# A nanobody against a DUF3237 protein

The target, a DUF3237 domain-containing protein from Eubacteriales: MEMKKYPLPAPKFEKLFRAEVLLGDVYPLGNIGGGYQEIVAVTGGSFEGSIHGEIMSFGGDWGLLYDDTVNNLDTKYLLKTDDGAYISVHCRGRLIMSLEDMQKSDEGLLAEEDYYFRQSISFTTGADPYRWMNEIVAVGISAITDDGNICLDVYKLI

The starting nanobody: QVQLQESGGGLVQAGGSLRLSCAVSGSISRILSTDWYRQAPGKQRELVASLSYYDTTNYADSVKGRFTITRDNAKNTVYLQMNSLKPEDTAVYYCHALVSTGSYFSGIEHYWGQGTQVTVSS

The predicted pose of the binder on its target:
């Protein structure tokens, strides 16, 4: 059976903001039978771009690592815009790095080219200036900073 | 701050068996893997067996089917069971720990034990 030929546009993205998400305590749940889980607290941060403001000291990541290479991030945190609106963020991410590669690496922070860190992002808000955010599909291009925090560029799919 | 102490090395005849032990202490909750390496005179240190925090094992081709890495969590000890030993297995065996220093396992440190001699006579 042949696929129907439908002209679909190539994907395009518009950058919304750059964020730094500050991380806090790590709460290891350990090996839960289907992987290793730990919870990483969100303690603050900021975002700047088409929308801008601060990240509240609230939220965290319920990460699940399996097969020694795949960390499934399930992160929720809260934005507060400079004009006082609250926007809930839910990220489902993939952080892929190889234990074998880490065993061969020099000590220290892994270089960004040594891992794959991408997030799908959903927003929720009732604030009128930002309700358009409920209606988009967004992604994040992410890195772990020297301080052990998360830096990401957030894009909406147009 | 992980400390590793090997034991169980010694002299054994070809075809025999030995079990190496690596007692692990310190900040063990951040250990990504505990591994065995070996180094024969004049050769580079090589990975022999690896045991991840997720209990995944990996072995060098030269020891597959003969060596088994296991863990006793109650004793914080990792073992290398070495069966069907050959003269080419003669080496200093080192316990190694790969330790996470960053969020999401992004940073790493390597810790090494002092080594234990294994000598396999023909």
């Amino acid at each position: 059976m042949e696929m129907k030929k439908y002209p679909l546009p190539a994907p395009k993205f518009e950058k919304l903001f750059r964020a730094e998400v500050l991380l806090g305590d790590v709460y290891p749940l350990g090996n839960i039978g289907g992987g290793y889980q730990e919870i990483v607290a969100v303690t603050g941060g900021s975002f700047e771009g088409s929308i801008h403001g601060e990240i509240m000291s609230f939220g965290g990541d319920w990460g699940l690592l399996y097969d020694d290479t795949v960390n499934n991030l399930d992160t929720k945190y809260l934005l507060k815009t400079d004009d006082g609106a609250y926007i809930s963020v839910h990220c489902r991410g993939r952080l892929i790095m190889s234990l074998e590669d880490m065993q061969k690496s020099d000590e220290g922070l892994l270089a960004e080219e040594d891992y794959y860190f991408r997030q799908s992002i959903s927003f929720t808000t009732g604030a009128d200036p930002y309700r358009w955010m409920n209606e988009i599909v967004a992604v994040g291009i992410s890195a772990i900073t020297d301080d052990g925090n998360i830096c990401l560029d957030v894009y909406k799919l147009i | 701050q992980v400390q590793l102490q090997e034991s169980g090395g010694g002299l054994v005849q070809a075809g025999g068996s030995l079990r190496l032990s690596c007692a692990v202490s310190g900040s063990i909750s951040r250990i990504l893997s505990t591994d065995w390496y070996r180094q024969a005179p004049g050769k580079q240190r090589e990975l022999v067996a690896s045991l991840s925090y997720y209990d995944t094992t990996n072995y060098a081709d030269s020891v597959k089917g003969r060596f088994t890495i296991t863990r006793d969590n109650a004793k914080n000890t990792v073992y290398l069971q070495m069966n069907s030993l050959k003269p080419e297995d003669t080496a200093v065996y080192y316990c190694h720990a790969l330790v996470s220093t960053g969020s999401y396992f992004s940073g790493i440190e390597h810790y090494w034990g002092q080594g234990t001699q294994v000598t396999v006579s023909s």

The site combines three parts of the target: a largely hydrophobic strand surface that includes L23, V40, L73, L95 and the acidic D61; a helix bearing L99, M102, Q103, S105 and D106; and a loop running through Y66, D67 and D68.

All structures and effects on binding described here come from computation, not experiment. Nanobody numbering is sequential along the chain. Each step edits the template, the best design so far, and is compared with it.

## The target's helix and acidic loop

Step 1, I108→M + E109→N in CDR3, is predicted to weaken binding. M108 keeps target M102 and reaches D106, but gives up S105 and a backbone hydrogen bond to G108. N109 loses the old contact with target E107. The starting design remains the template.

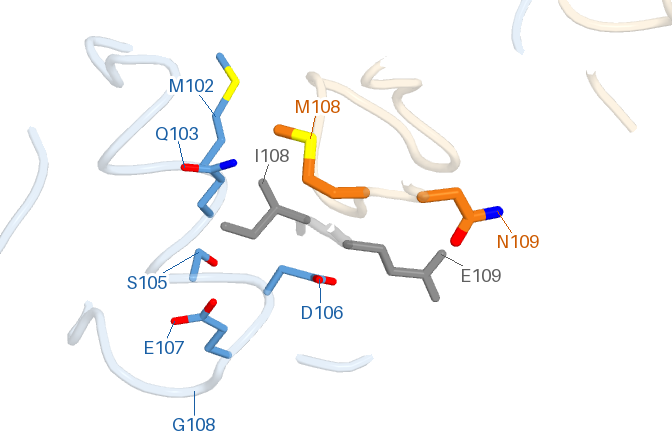
I108→M + E109→N beside target M102, S105, D106 and E107, with old side chains gray, new ones orange and target residues blue. Each close-up shows one of several predicted models, with close polar atoms joined by dashes; some don't hold up in repeat predictions, and the text doesn't count them.

Step 2, Y53→W + Y54→F in CDR2, ranks better and becomes the template. W53 covers target Y36 and L65, as the tyrosine did. F54 retains target G35, Y66 and D67 and adds L65 and D68, suggesting that a ring without the hydroxyl settles more fully against this loop.

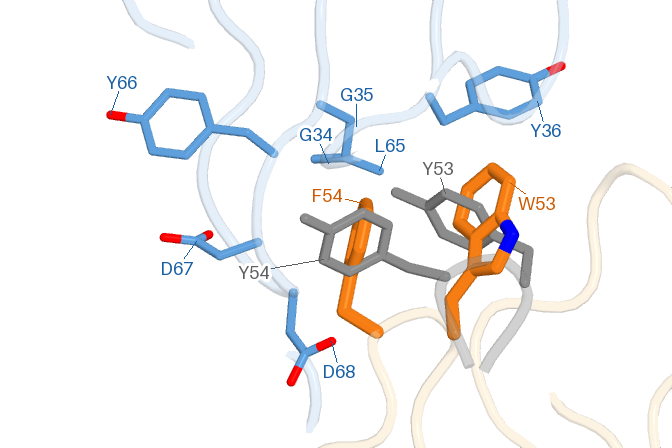
Y53→W + Y54→F with target Y36, L65 and Y66 to D68.

With step 3, L98→F + I108→F in CDR3, predicted binding is improved, and both edits are carried forward. F98 adds target D106 to the leucine's contacts with M102 and Q103, while F108 still lies against M102, S105 and D106. Broad rings over the helix may compensate for the hydrogen bonds lost to target G108 and Q103. Binder R30 also gains contact with target V26 and P28.

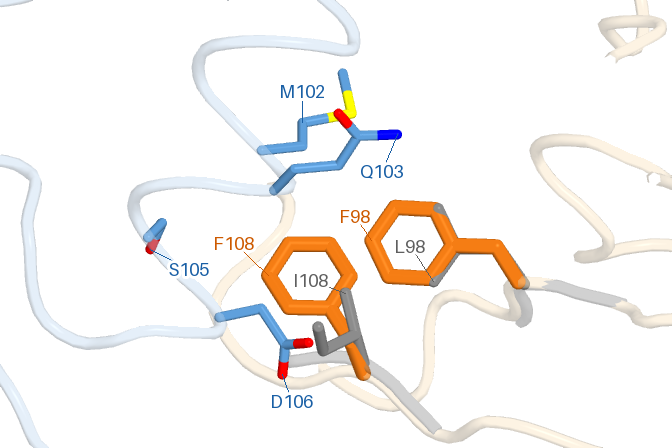
L98→F + I108→F at target M102, Q103, S105 and D106, with the old binder laid onto the new pose.

## The strand surface and its borders

Step 4, R30→K + Y104→I + F108→W, ranks far worse and is discarded. Binder Y104 sits in a pocket of target L23, V40, L73, L95, I144 and I150, hydrogen bonding to D61. I104 abandons all of these for target Y36 and E38. In CDR1, K30 preserves the salt bridge to target E38 but loses V26 and P28, while W108 keeps the same helix partners. The vacated pocket is the likeliest cost.

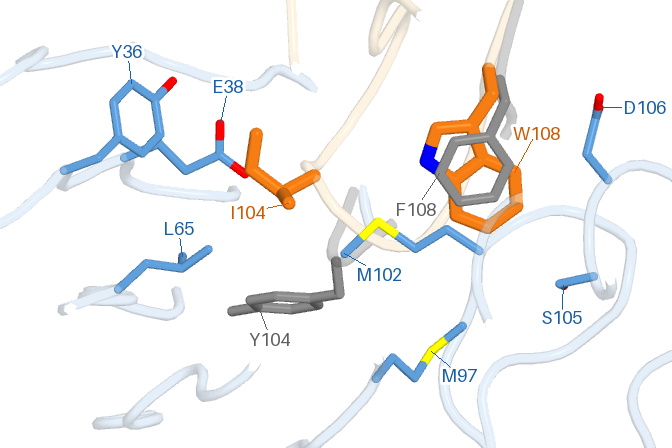
Y104→I + F108→W near target Y36, E38, M102 and D106, with the old binder laid onto the new pose.

For step 5, F54→L + F105→Q, the predicted effect is negative. The smaller L54 holds target Y66 and D67 but lets go of L65 and D68. Q105 keeps target M102 and adds M97, though a polar amide is probably a poor match for two methionines. The template stands.

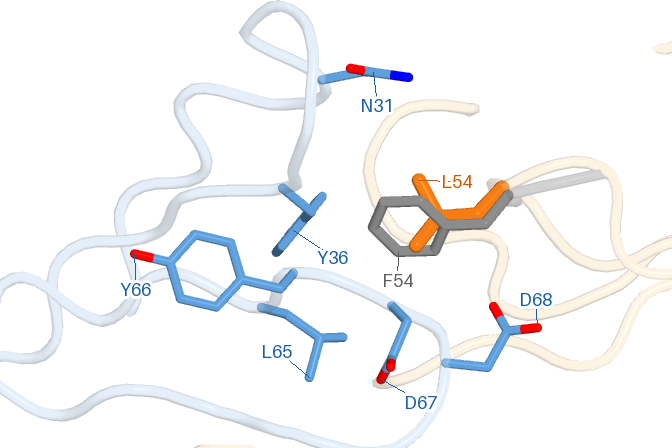
F54→L beside target L65, Y66, D67 and D68.

Step 6, S52→M + T56→S + F105→Y, is predicted to strengthen binding and supplies the new template. M52 trades a hydrogen bond to target D68 for packing against D68, L99 and M102, linking loop and helix. S56 keeps its hydrogen bond to D68 and adds another through the backbone, as binder W53 also does. Y105 extends from target M102 to L95 and M97, with a backbone hydrogen bond to target S105. The gain cannot be assigned to any one edit.

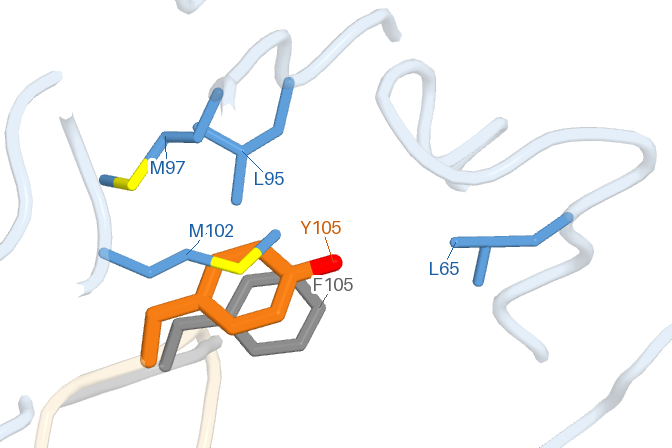
F105→Y among target L65, L95, M97 and M102.

After step 7, Y105→W + H110→D, predicted binding is reduced and the template is retained. W105 reaches further, to target L65, V70 and N71, but loses the backbone bond to target S105. Binder H110 hydrogen bonds to target D106, whereas D110 places a negative charge beside that carboxylate. Repulsion may outweigh the added packing.

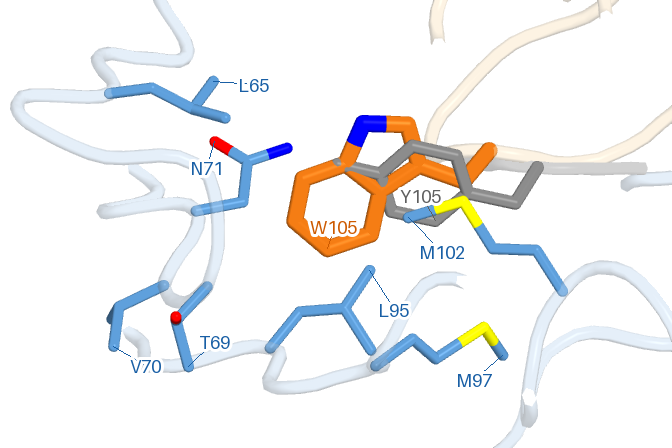
Y105→W with target L65, V70, N71, L95, M97 and M102.

Step 8, R30→S + Y104→S, is predicted to bind far more weakly and is dropped. S30 has no stable partner, so the salt bridge to target E38 disappears along with packing on V26 and P28. S104 leaves the pocket and hydrogen bonds to target E38 and N71. Binder Y105 shifts toward target L23 and I144 at the expense of M97 and M102, apparently a poor exchange.

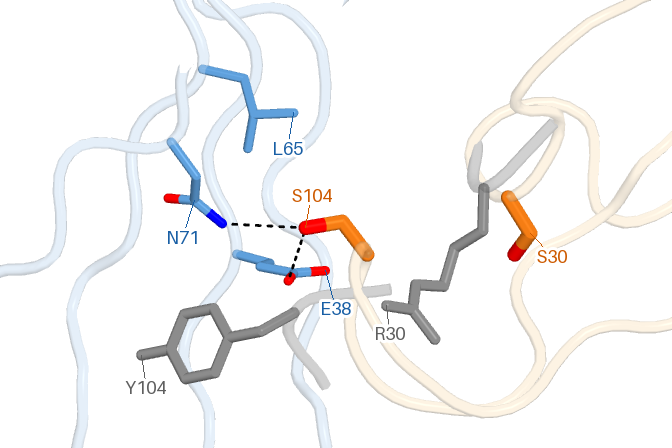
R30→S + Y104→S near target E38, L65 and N71, with the old binder laid onto the new pose.

## CDR1 and the CDR3 aromatics

Step 9, S29→W + S33→N in CDR1, ranks worse, leaving the template in place. W29 rests on target P28 and G30 but forfeits the serine's backbone hydrogen bond to Y36. N33 touches target L99 as before. Binder S56 also loses its hold on target D68, so the cost may extend beyond the edited loop.

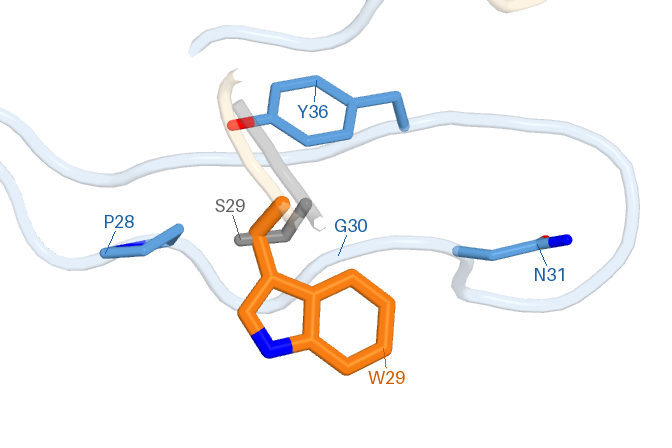
S29→W beside target P28, G30 and Y36.

Step 10, S29→F + S56→T + Y105→F, is predicted to weaken binding and is not kept. F29 likewise exchanges the bond to target Y36 for contact with P28, and neighbouring binder R30 loses its salt bridge to E38. T56 preserves the contacts with target D68. F105 gains target L65 and N71 but lacks the backbone bond to S105. Lost polar contacts seem to matter more than the new packing.

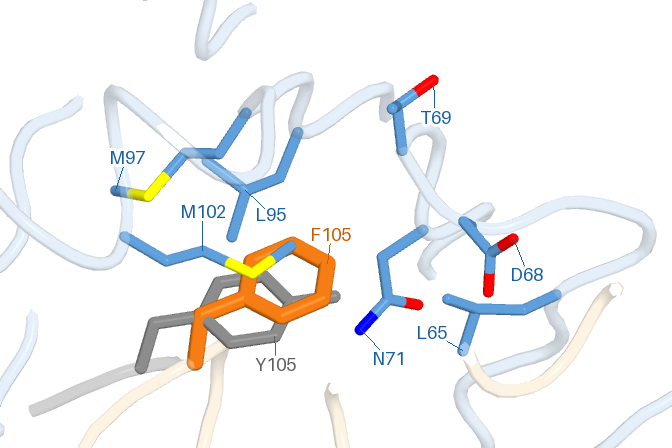
Y105→F with target L65, N71, L95, M97 and M102.

The predicted effect of step 11, F98→L + Y104→F, is strongly negative, and the template stays. The pose shifts: L98 keeps only target M102 of the ring's helix partners, and F104 leaves the pocket for target L65 and a backbone hydrogen bond to E38. Binder S33 and D35 recover hydrogen bonds to target Q103, evidently too little to compensate.

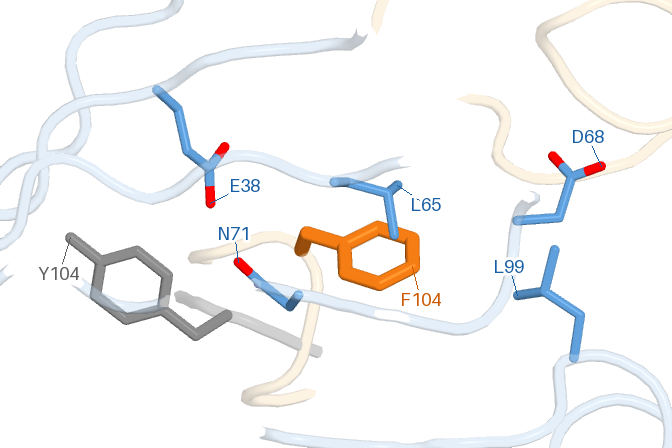
Y104→F near target E38, L65 and N71, with the old binder laid onto the new pose.

Step 12, S29→K + S103→N + Y104→F, ranks worse and is set aside. K29 only grazes the target and loses the bond to Y36. N103 improves on the serine's glancing contacts, packing against target L23 and V40 and hydrogen bonding to the G24 backbone. Here F104 stays in the pocket, but without a hydroxyl it cannot hydrogen bond to target D61. The milder loss than in step 11 suggests that filling the pocket matters in itself.

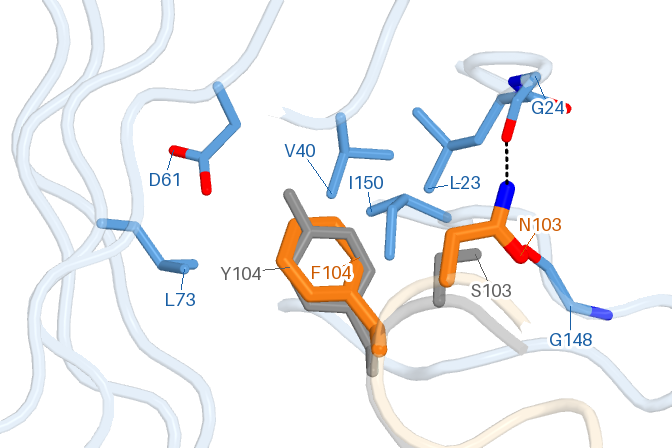
S103→N + Y104→F with target L23, G24, V40, D61 and L73.

## Contacts around target M102 and D68

In step 13, L32→Y + S106→V, predicted binding is reduced, so neither edit is adopted. Y32 meets target M102 just as leucine does, and V106 firms up a faint contact with target G148. Binder S29 loses its bond to target Y36, but otherwise the contacts offer little explanation.

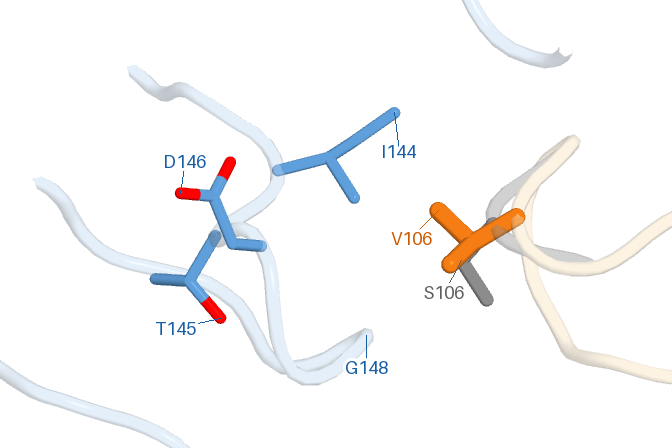
S106→V near target I144 and G148.

Step 14, M52→T + F98→M, is predicted to bind more weakly and is discarded. T52 hydrogen bonds to target D68 and still touches L99, but no longer reaches M102. M98 retains only target D106, giving up L99, M102 and Q103. Both edits uncover the helix, a plausible source of the loss.

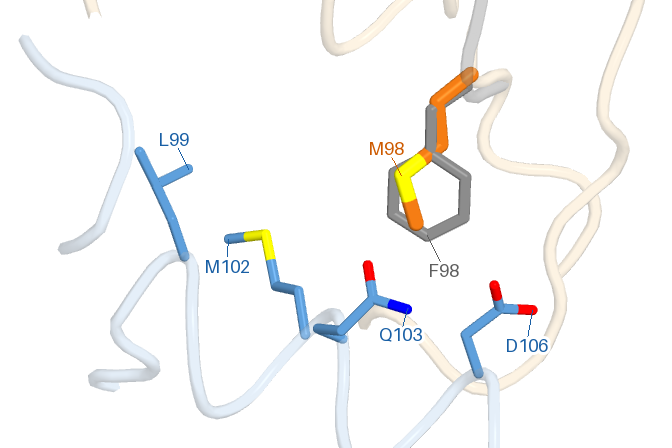
F98→M beside target L99, M102, Q103 and D106.

Step 15, S56→H + Y105→L, ranks far worse, and the template holds. H56 keeps one hydrogen bond to target D68, but the backbone bonds from binder positions 53, 54 and 56 all disappear. L105 touches only target M102, losing L95, M97 and the bond to S105. The grip appears to loosen in two regions at once.

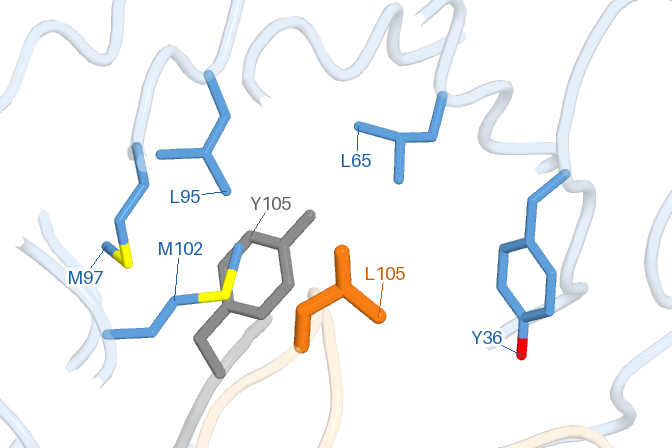
Y105→L with target L95, M97 and M102.

Step 16, W53→Y + S56→T + H110→N, has a negative predicted effect and is not carried forward. Each new residue keeps its predecessor's target partners: Y36 and D68 for Y53, D68 for T56, and D106 for N110. Apart from binder S29 losing its bond to target Y36, the contacts leave this result unexplained.

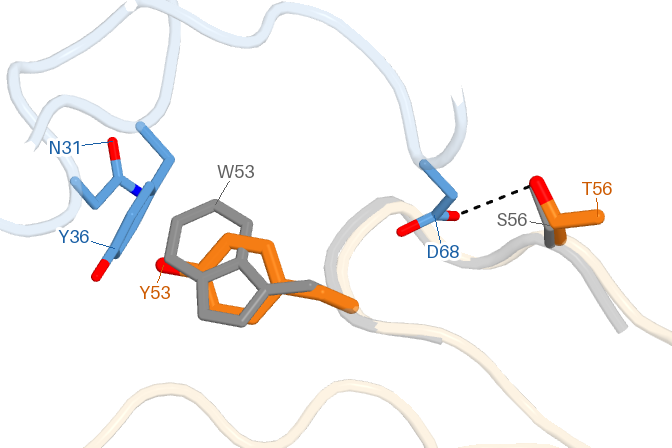
W53→Y + S56→T beside target N31, Y36 and D68.

## The whole interface

The best design is the template from step 6. It carries S52→M + Y53→W + Y54→F + T56→S + L98→F + F105→Y + I108→F, ranks far better than the start, and has a confidently predicted interface.

Its sequence: QVQLQESGGGLVQAGGSLRLSCAVSGSISRILSTDWYRQAPGKQRELVASLMWFDSTNYADSVKGRFTITRDNAKNTVYLQMNSLKPEDTAVYYCHAFVSTGSYYSGFEHYWGQGTQVTVSS

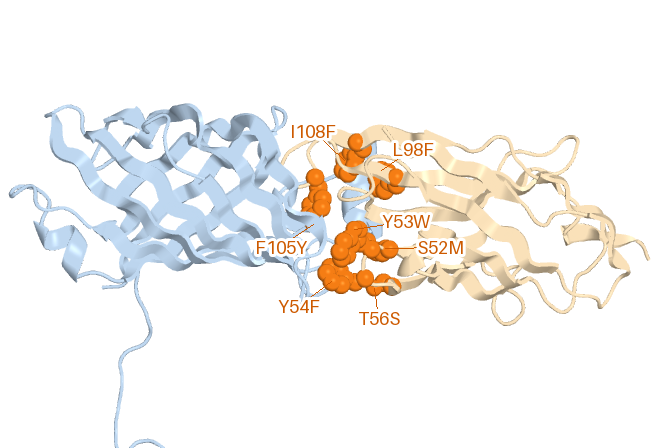
The final complex, with the target pale blue, the binder pale orange and side chains that differ from the start as orange spheres.

Because every step combines edits, preferences at single positions are inferences. Above all, the predictions favor binder Y104, whose ring fills the hydrophobic pocket and whose hydroxyl suits target D61. Over the helix they favor large nonpolar side chains, F98, F108 and M52, with Y105 spanning target L95, M97 and M102. In CDR2 they favor aromatic W53 and F54 and a small S56, with backbone hydrogen bonds to target D68. At the edges, they favor a small S29 bonded to target Y36, R30 paired with E38, and H110 beside D106.

The predictions disfavor replacing binder Y104, nonaromatic residues at 54, 98 or 105, bulk at 29, and an acid facing target D106. Extra packing tends not to pay when it displaces established hydrogen bonds or salt bridges in this template.